Q: What is the target, and what is the starting binder?

A: The target is 2-C-methyl-D-erythritol 4-phosphate cytidylyltransferase from Bacteroidia, an enzyme of the bacterial route to isoprenoids. The binder is a 76-residue minibinder.

Target sequence: MKKYAIIVAGGSGTRMGSTTPKQFLDLAGKPILMHTIDAFYLANMDIDIIVVLPDNQKEYWNELCYTHEFTTPHRLTTGGKERYHSVKNGLKLTEPDSLVAVHDGVRPLVSIRIIHTAYKLAEEYGIAIPTITPIESVRMMEEPETVTVDRNRIRIIQTPQAFKTNILTEAYRQPYRKEFTDDASIVEYANHPITLFHGNEENIKITTLLDLKIAKTILLHQFESLLPL

Starting binder sequence: MSIHDELLQQLKDIAKKFGSTQDTNAPGLTKKDMLAIALAMYKEMEEKIGGSPPFDEFEKMFFKLAFELKREIILN

The two are predicted to dock like this:
């Protein structure tokens, strides 16, 4: 089946004025978003990569591609007010009888194996969502008190979230709701059962300077894993 | 050709040599070879600058070479 990747970058309603958007921050010599695009390309060169950016960031992105000599194939489309609108705009570029993965542009460390598994399970089951189990103890707030929760019953949601495109497109006919925090929630609200699979703890969302330092170490480890002793 | 370009070409030549073989017993590019290349790169930068290169500049060049190697291994 034809495979699409919708990579969402800078889709929130809040802008950092003169500051560099997080997806363009340097990670080991190139922007975070370039790592993310490359992860999908290296997983399968036939994936049609659709990058969703705020309209006012497209020119800067083209400049970054020029200065970094970044030639990995991808298409651009404009983001919207919320993440929901950005993904919906990306879906307009997809064909109905295909597979689509939706991925956070600031998750550059996703493995080739996870990308392959996501598409494989989406083809088999219709919907595939990567998760990890919390390492830390967790409590649930039930005002006025809190309670201990068995962390083995909790799943932390990651991306890429992969779908048969028809399922996701149908679910996106629903109007925006604030409860739609990810694409799994959107399809679940449309009464589609979701399939979870084991993600990877290294597939972090980069949001802080500490995350960047950790990410460089993870990148080095991934390179070492390609080489025998 | 700059120092960076020469080292990148050396790494590409090594990756092409090993990345294009299907022989599971062929000596490939090893972690030891990668360390030797990194050390050679550091020494060359040190000679050009006349002192220790800034670590961030060395790190960026190293990762650039590592990204090219990763692409050669995976795509070829």
């Amino acid at each position: 089946m034809k495979k699409y990747a919708i990579i969402v970058a800078g889709g929130s309603g809040t802008r950092m004025g003169s500051t560099t958007p997080k997806q363009f921050l340097d990670l080991a010599g190139k922007p975070i978003l370039m790592h993310t695009i490359d992860a999908f390309y290296l997983a399968n060169m036939d994936i049609d990569i659709i990058v969703v950016l705020p309209d006012n960031q497209k020119e800067y992105w083209n400049e970054l591609c020029y200065t970094h000599e970044f030639t990995t194939p991808h298409r651009l489309t404009t983001g919207g007010k919320e993440r929901y609108h950005s993904v919906k705009n990306g879906l307009k570029l997809t064909e109905p009888d295909s597979l689509v993965a939706v991925h956070d542009g600031v998750r550059p460390l996703v493995s080739i194996r996870i990308i392959h598994t996501a598409y494989k399970l989406a083809e088999e089951y219709g919907i595939a969502i990567p998760t990890i189990t919390p390492i830390e103890s967790v409590r649930m707030m039930e005002e006025p008190e809190t309670v201990t929760v068995d962390r083995n019953r909790i799943r932390i949601i990651q991306t890429p979230q992969a779908f048969k495109t028809n399922i996701l497109t149908e679910a996106y006919r629903q109007p925006y709701r604030k409860e739609f925090t990810d694409d799994a929630s959107i399809v679940e609200y449309a009464n589609h059962p979701i399939t979870l699979f084991h993600g990877n703890e290294e597939n972090i969302k980069i949001t802080t300077l500490l995350d960047l330092k950790i990410a460089k170490t993870i990148l080095l480890h991934q390179f070492e894993s390609l080489l025998p002793l | 050709m700059s120092i960076h370009d020469e080292l990148l070409q050396q790494l590409k030549d090594i990756a092409k040599k090993f990345g294009s073989t299907q022989d599971t017993n062929a000596p490939g590019l090893t972690k030891k070879d990668m360390l030797a290349i990194a050390l050679a790169m550091y020494k060359e930068m040190e000679e050009k600058i006349g002192g220790s290169p800034p670590f961030d500049e060395f790190e960026k060049m190293f990762f650039k070479l590592a990204f090219e190697l990763k692409r050669e291994i995976i795509l070829n």

No laboratory has tested any of this: the structures and the changes in binding alike are a model's predictions.

Q: How does the starting design sit?

A: Its second and third helices face the target, along with the loop before helix 2. In helix 3, Phe62, Phe63, Phe67, Ile74 and Leu75 lie against a largely greasy surface that includes the target's Ala28, Leu42 and Leu220. Around them, binder Glu59 pairs with target Lys216, and binder Arg71 with target Asp38. The loop and the start of helix 2 meet the target's C-terminal tail, Leu227 to Leu229.

Q: Start with helix 1. What about the mutation Ile3 to Arg?

A: Ile3 has no steady contact with the target. The variant is predicted to bind better and becomes the incumbent. Arg3 doesn't touch the target either, so the contacts don't explain the gain.

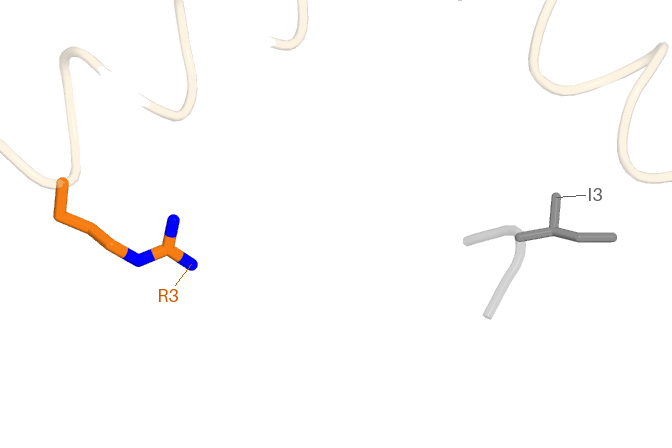
Ile3 to Arg, with the old side chain in gray and the new one in orange; no target residue is close enough to be drawn in blue. Only one of the repeated predictions is pictured each time, with dashes for its possible hydrogen bonds; a bond that most other predictions lack is treated as absent in the text.

Q: Next, a pair: Lys31 to Asp in helix 2 and Ile74 to Glu in helix 3?

A: Lys31 lies against the target's Glu224, Leu227 and Leu229 and hydrogen-bonds with the tail's backbone; Ile74 touches target Leu42 and Ile112. This variant is expected to be a much weaker binder, and the model can't place it reliably. Both mutations put negative charge where it seems unwelcome, one near Glu224 and one among greasy residues, but the pair can't show which matters more. The incumbent stays.

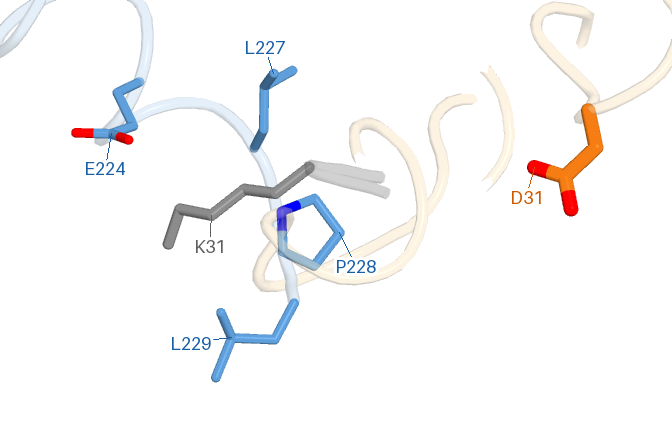
Lys31 to Asp, with the target's Glu224, Leu227, Pro228 and Leu229.

Q: Arg71 to Ile, then, further along helix 3?

A: Arg71 forms a salt bridge with target Asp38, hydrogen-bonds to Thr72 and lies along Tyr41 and Leu42. Without it, binding is predicted to be far worse, with no dependable placement. Isoleucine can be greasy beside Leu42 but cannot answer Asp38's charge, which is a likely reason. The incumbent is unchanged.

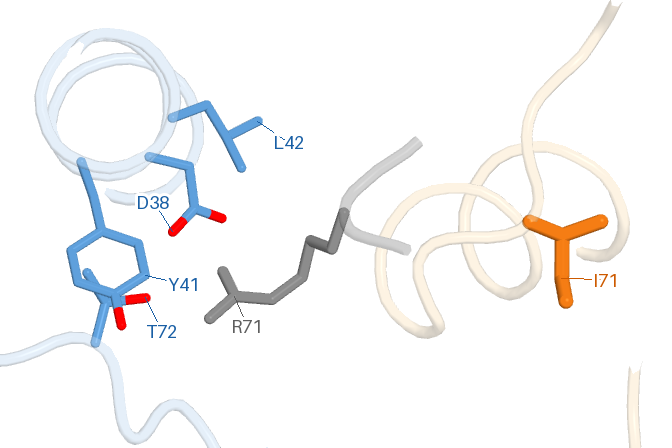
Arg71 to Ile, with the target's Asp38, Tyr41, Leu42 and Thr72.

Q: What if Phe63 becomes Met and Ile74 becomes Lys, both in helix 3?

A: Phe63 covers the target's Ala28, Lys216 and Leu220, while Ile74 again meets Leu42 and Ile112. The double variant is predicted to bind much worse, and its pose can't be trusted. A charged lysine probably suits that greasy spot poorly, but the methionine may be just as much to blame. The incumbent holds.

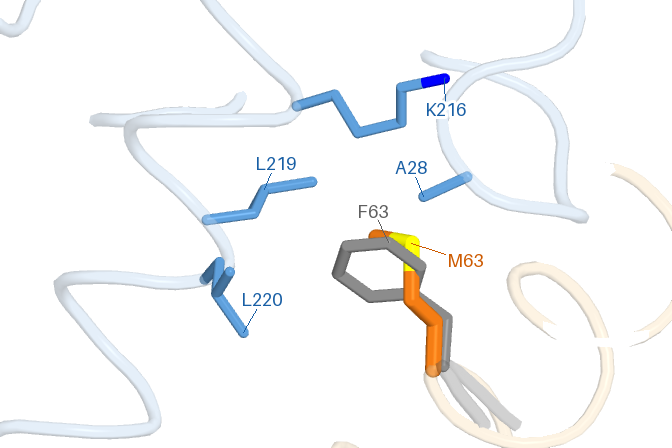
Phe63 to Met, with the target's Ala28, Lys216, Leu219 and Leu220.

Q: Can Phe63 to Met be tried by itself?

A: Yes, with Ile74 left in place. It too is expected to be a far weaker binder, again without a reliable pose, so the methionine is enough to do the harm. Losing the aromatic ring is one possible reason. The incumbent remains.

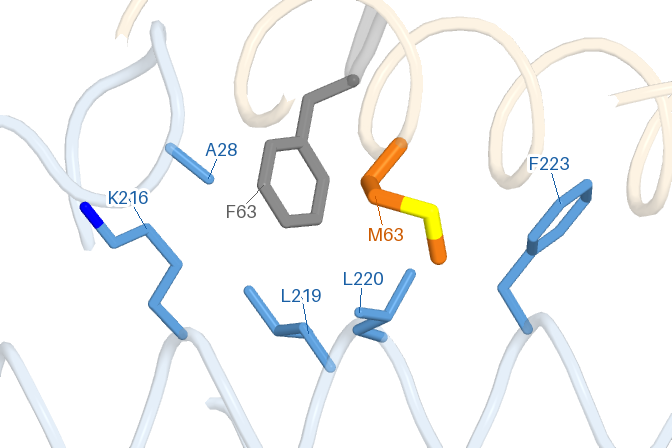
Phe63 to Met alone, with the target's Ala28, Lys216, Leu219, Leu220 and Phe223.

Q: Thr30 to Leu, in the loop before helix 2?

A: Thr30 rests on the target's Pro228 and Leu229. Leucine looks like a natural partner for them, yet the variant is predicted to bind far worse, and the model settles on no clear placement. The contacts give no reason. The incumbent stays.

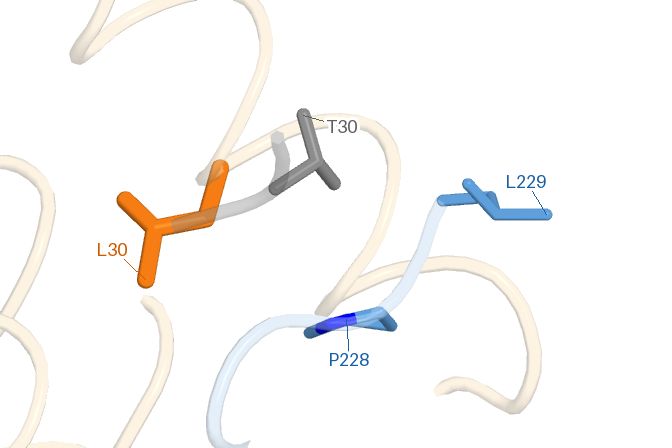
Thr30 to Leu, with the target's Pro228 and Leu229.

Q: Back to position 63: Phe63 to Leu?

A: The phenylalanine still covers Ala28, Lys216 and Leu220. This variant is predicted to bind much better, and it is the new incumbent. Leu63 itself keeps only Ala28, but the whole binder shifts. Leu35 of helix 2 now reaches the target's Phe223, Leu226 and Leu227, while Thr30 lets go of the tail. The gain probably comes from this new greasy contact rather than from Leu63 alone.

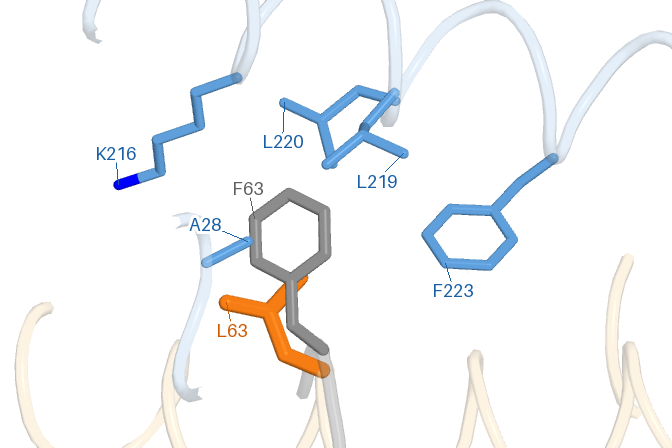
Phe63 to Leu, with the target's Ala28, Lys216, Leu219, Leu220 and Phe223.

Q: In that new pose, what about Tyr42 to Ile in helix 2 with Lys70 to His in helix 3?

A: Tyr42 touches target Leu220, and Lys70 lies against Phe223 and Leu226. Together the mutations are expected to make a much weaker binder. His70 keeps both of its neighbors, but Ile42 has no steady contact, perhaps because it is smaller than tyrosine. That points towards position 42 without proving it. The incumbent is kept.

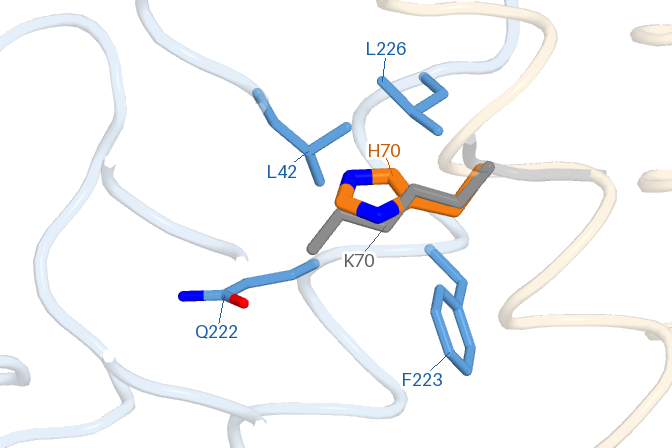
Lys70 to His, with the target's Leu42, Gln222, Phe223 and Leu226.

Q: Lys43 to Arg in helix 2, with Leu63 to Val?

A: Lys43 only grazes target Glu224, and Leu63 touches Ala28. The variant is predicted to bind far worse, and its pose is uncertain. Arginine keeps the positive charge, so the shorter valine is the likelier culprit, though the pair leaves that open. The incumbent doesn't change.

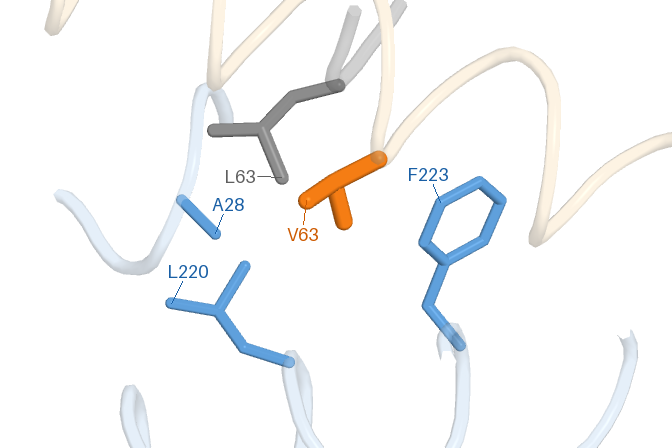
Leu63 to Val, with the target's Ala28, Leu220 and Phe223.

Q: Lys32 to Gln, near the start of helix 2?

A: Lys32 has only slight contact with the target's Leu226, Leu227 and Pro228. Even so, the variant is expected to be a far weaker binder, with no pose to rely on. The mutation removes a positive charge, but such faint contacts don't account for so large a loss. The incumbent stays.

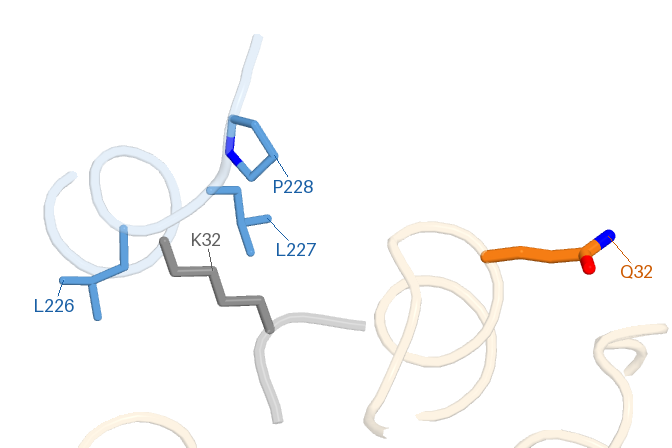
Lys32 to Gln, with the target's Leu226, Leu227 and Pro228.

Q: Pro54 to Glu, early in helix 3, together with Leu63 back to Phe?

A: Pro54 is clear of the target, and Leu63 touches only Ala28. The variant is predicted to bind better and takes over as the incumbent. Glu54 makes no steady contact, whereas Phe63 meets Ala28, Lys216, Leu220 and Phe223. The larger ring probably helps by covering more greasy surface, but the two mutations arrive together, so the credit can't be divided.

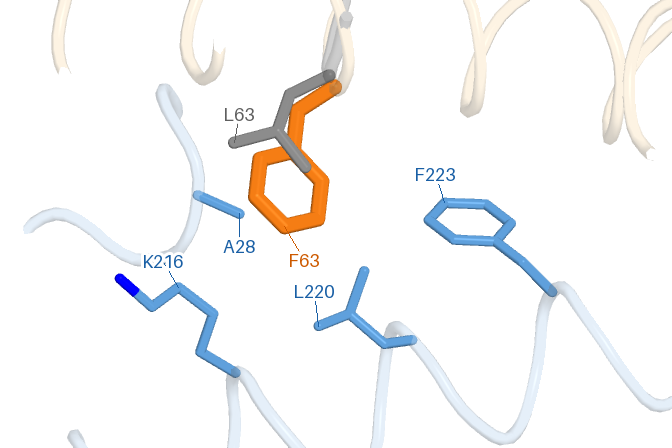
Leu63 to Phe, with the target's Ala28, Lys216, Leu220 and Phe223.

Q: Tyr42 to Phe?

A: Tyr42 lies against target Leu220. Predicted binding is about the same, so the incumbent stays. Phe42 keeps that contact, which suggests that the ring matters here and the hydroxyl adds little.

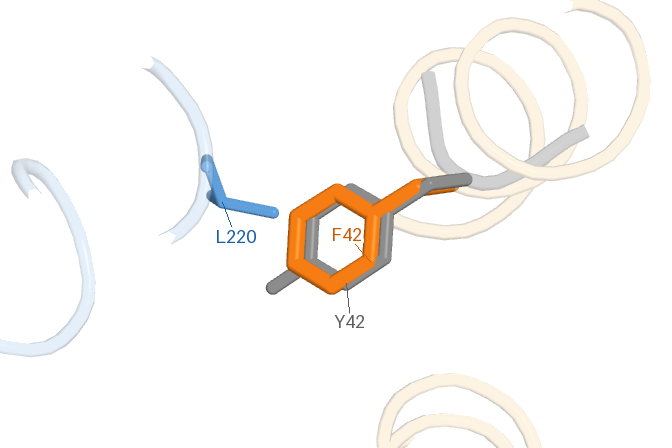
Tyr42 to Phe, with the target's Leu220.

Q: Two helix 3 aromatics at once: Phe63 to His and Phe67 to Val?

A: Phe63 has the four neighbors just described; Phe67 touches Ala28, Lys30, His35, Leu219 and Phe223. The variant is predicted to bind worse. His63 keeps only Ala28, and Val67 only Lys30 and Phe223. Smaller or more polar side chains likely cover this greasy patch less well, and a new hydrogen bond from Lys70 to target Gln222 doesn't make up for it. The incumbent remains.

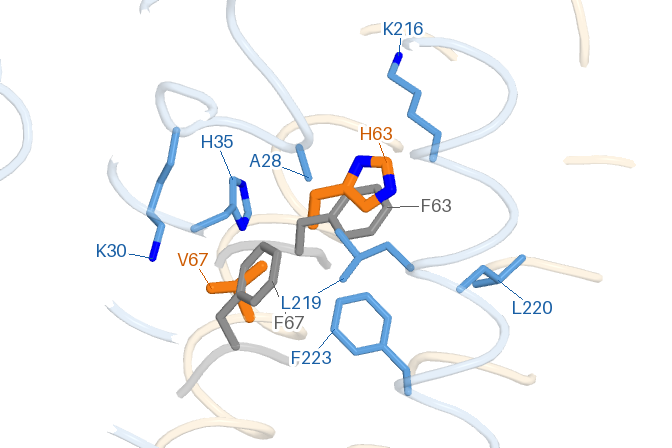
Phe63 to His and Phe67 to Val, with the target's Ala28, Lys30, His35, Lys216, Leu219, Leu220 and Phe223.

Q: Arg71 to Thr with Leu75 to Ile, towards the end of helix 3?

A: Arg71 pairs with Asp38 and touches Leu42; Leu75 meets Leu42 and Met45. The variant is expected to bind about as well as the incumbent, which is kept. Thr71 gives up the salt bridge but still touches Leu42, while Ile75 adds Tyr41. That greasy contact may offset the lost charge pair, though neither mutation is seen alone.

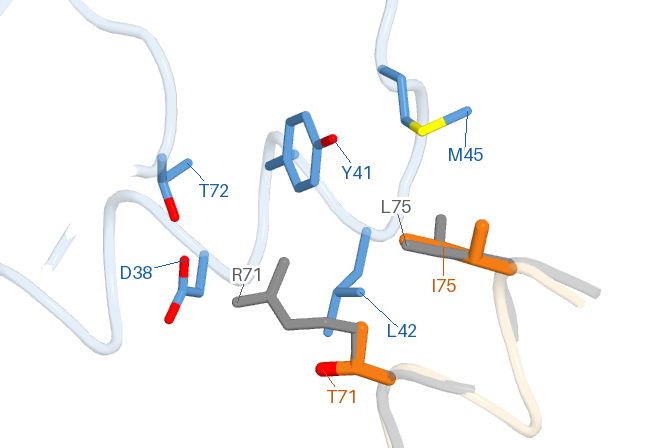
Arg71 to Thr and Leu75 to Ile, with the target's Asp38, Tyr41, Leu42, Met45 and Thr72.

Q: Leu39 to Tyr in helix 2, and Phe62 to Gln in helix 3?

A: Leu39 touches the target's Phe223 and Glu224, and Phe62 touches Leu220. Predicted binding is much worse. Tyr39 trades Phe223 for Leu227, and Gln62 loses its steady contact, as a polar side chain might beside a leucine. Leu35 also lets go of Phe223. The shares of blame can't be separated, and the incumbent stands.

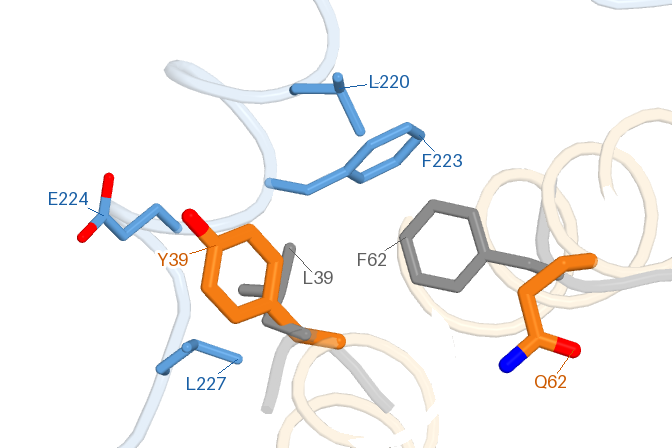
Leu39 to Tyr and Phe62 to Gln, with the target's Leu220, Phe223, Glu224 and Leu227.

Q: Lys70 to Leu and Leu75 to Tyr?

A: Lys70 lies along Leu42, Phe223 and Leu226; Leu75 meets Leu42 and Met45. This variant is expected to be a weaker binder. Yet Leu70 keeps all its neighbors, and Tyr75 gains Tyr41 and hydrogen bonds to the target's backbone. The listed contacts don't explain the loss, apart from Ile74 dropping Leu226. The incumbent stays.

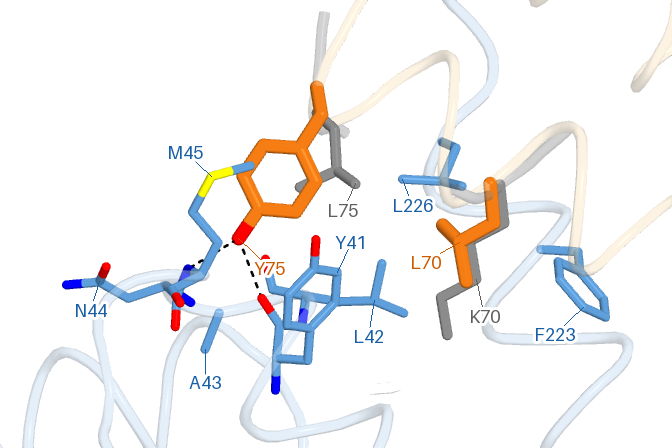
Lys70 to Leu and Leu75 to Tyr, with the target's Tyr41, Leu42, Ala43, Asn44, Met45, Phe223 and Leu226.

Q: Leu39 to Ile, with Phe63 to Gln?

A: Leu39 still touches Phe223 and Glu224, and Phe63 its four neighbors. The variant is predicted to bind worse. Ile39 keeps its contacts. Gln63 hydrogen-bonds to the backbone of Ala28, but Phe67 loses Ala28, Lys30 and His35. A polar side chain probably replaces the greasy ring poorly, though the pairing leaves some doubt. The incumbent is unchanged.

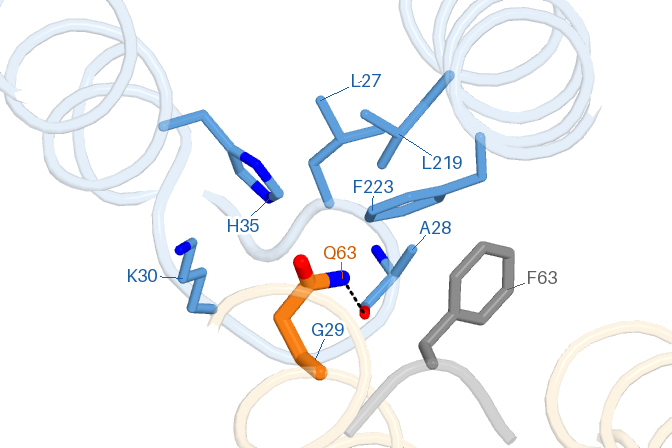
Phe63 to Gln, with the target's Leu27, Ala28, Gly29, Lys30, His35, Leu219 and Phe223.

Q: And Leu35 to Gln with Ala36 to Gly, both in helix 2?

A: Leu35 covers Phe223, Leu226 and Leu227, and Ala36 touches Leu227. Together the mutations are predicted to weaken binding. Gln35 keeps Phe223 and hydrogen-bonds to its backbone but loses both leucines; Gly36, with no side chain, touches nothing steadily. Lost greasy contact is the likely reason, shared in unknown proportion. The incumbent stays.

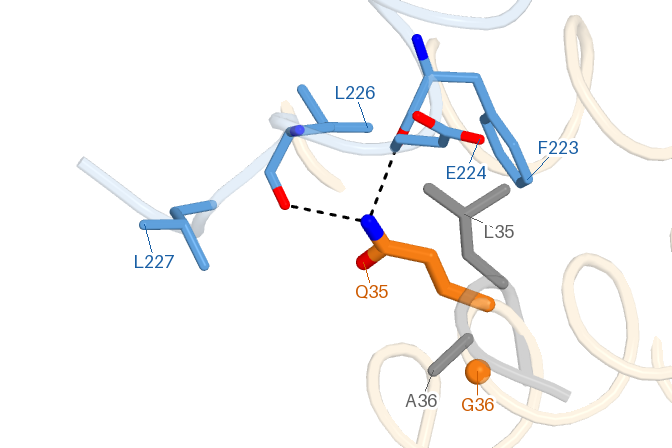
Leu35 to Gln and Ala36 to Gly, with the target's Phe223, Glu224, Leu226 and Leu227.

Q: Which design is best overall?

A: The variant that brought in Glu54 and restored Phe63. It is predicted to bind far better than the starting design, from which it differs only by Ile3 to Arg and Pro54 to Glu.

Final binder sequence: MSRHDELLQQLKDIAKKFGSTQDTNAPGLTKKDMLAIALAMYKEMEEKIGGSPEFDEFEKMFFKLAFELKREIILN

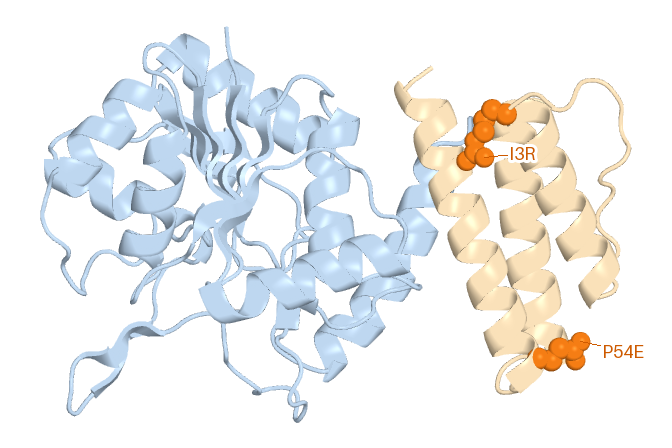
The whole final complex, with the target in pale blue, the binder in pale orange and the side chains that differ from the start as orange spheres.

Q: So what does this target want from a binder?

A: The predictions favor two helices laid against a greasy surface, with charges at its edge. In helix 3, position 63 is the most telling: Phe serves best, and Leu works in the shifted pose. Met fails alone, and Val, His and Gln all appear in weaker variants, though each with a partner mutation. Phe62 and Phe67 also look worth keeping, on paired evidence only.

In helix 2, Leu35 reaches the target's Phe223, Leu226 and Leu227, and polar Gln there comes with a loss. Position 42 accepts Tyr or Phe equally; Ile is doubtful. Leu39 is best left alone, since both variants that change it do worse, each alongside another mutation.

Charge needs more care. Lys216 and Asp38 on the target invite Glu59 and Arg71. Replacing Arg71 with Ile is badly predicted in the early pose, yet Thr71 with Ile75 costs nothing in the later one, so that salt bridge may be dispensable. Avoid acid near Glu224 and charge at position 74, although those tests are all paired. Lys32 is worth keeping even though its contacts are slight.

Finally, the two lasting mutations don't touch the target, so positions away from the interface deserve attention too, even when the contacts can't say why.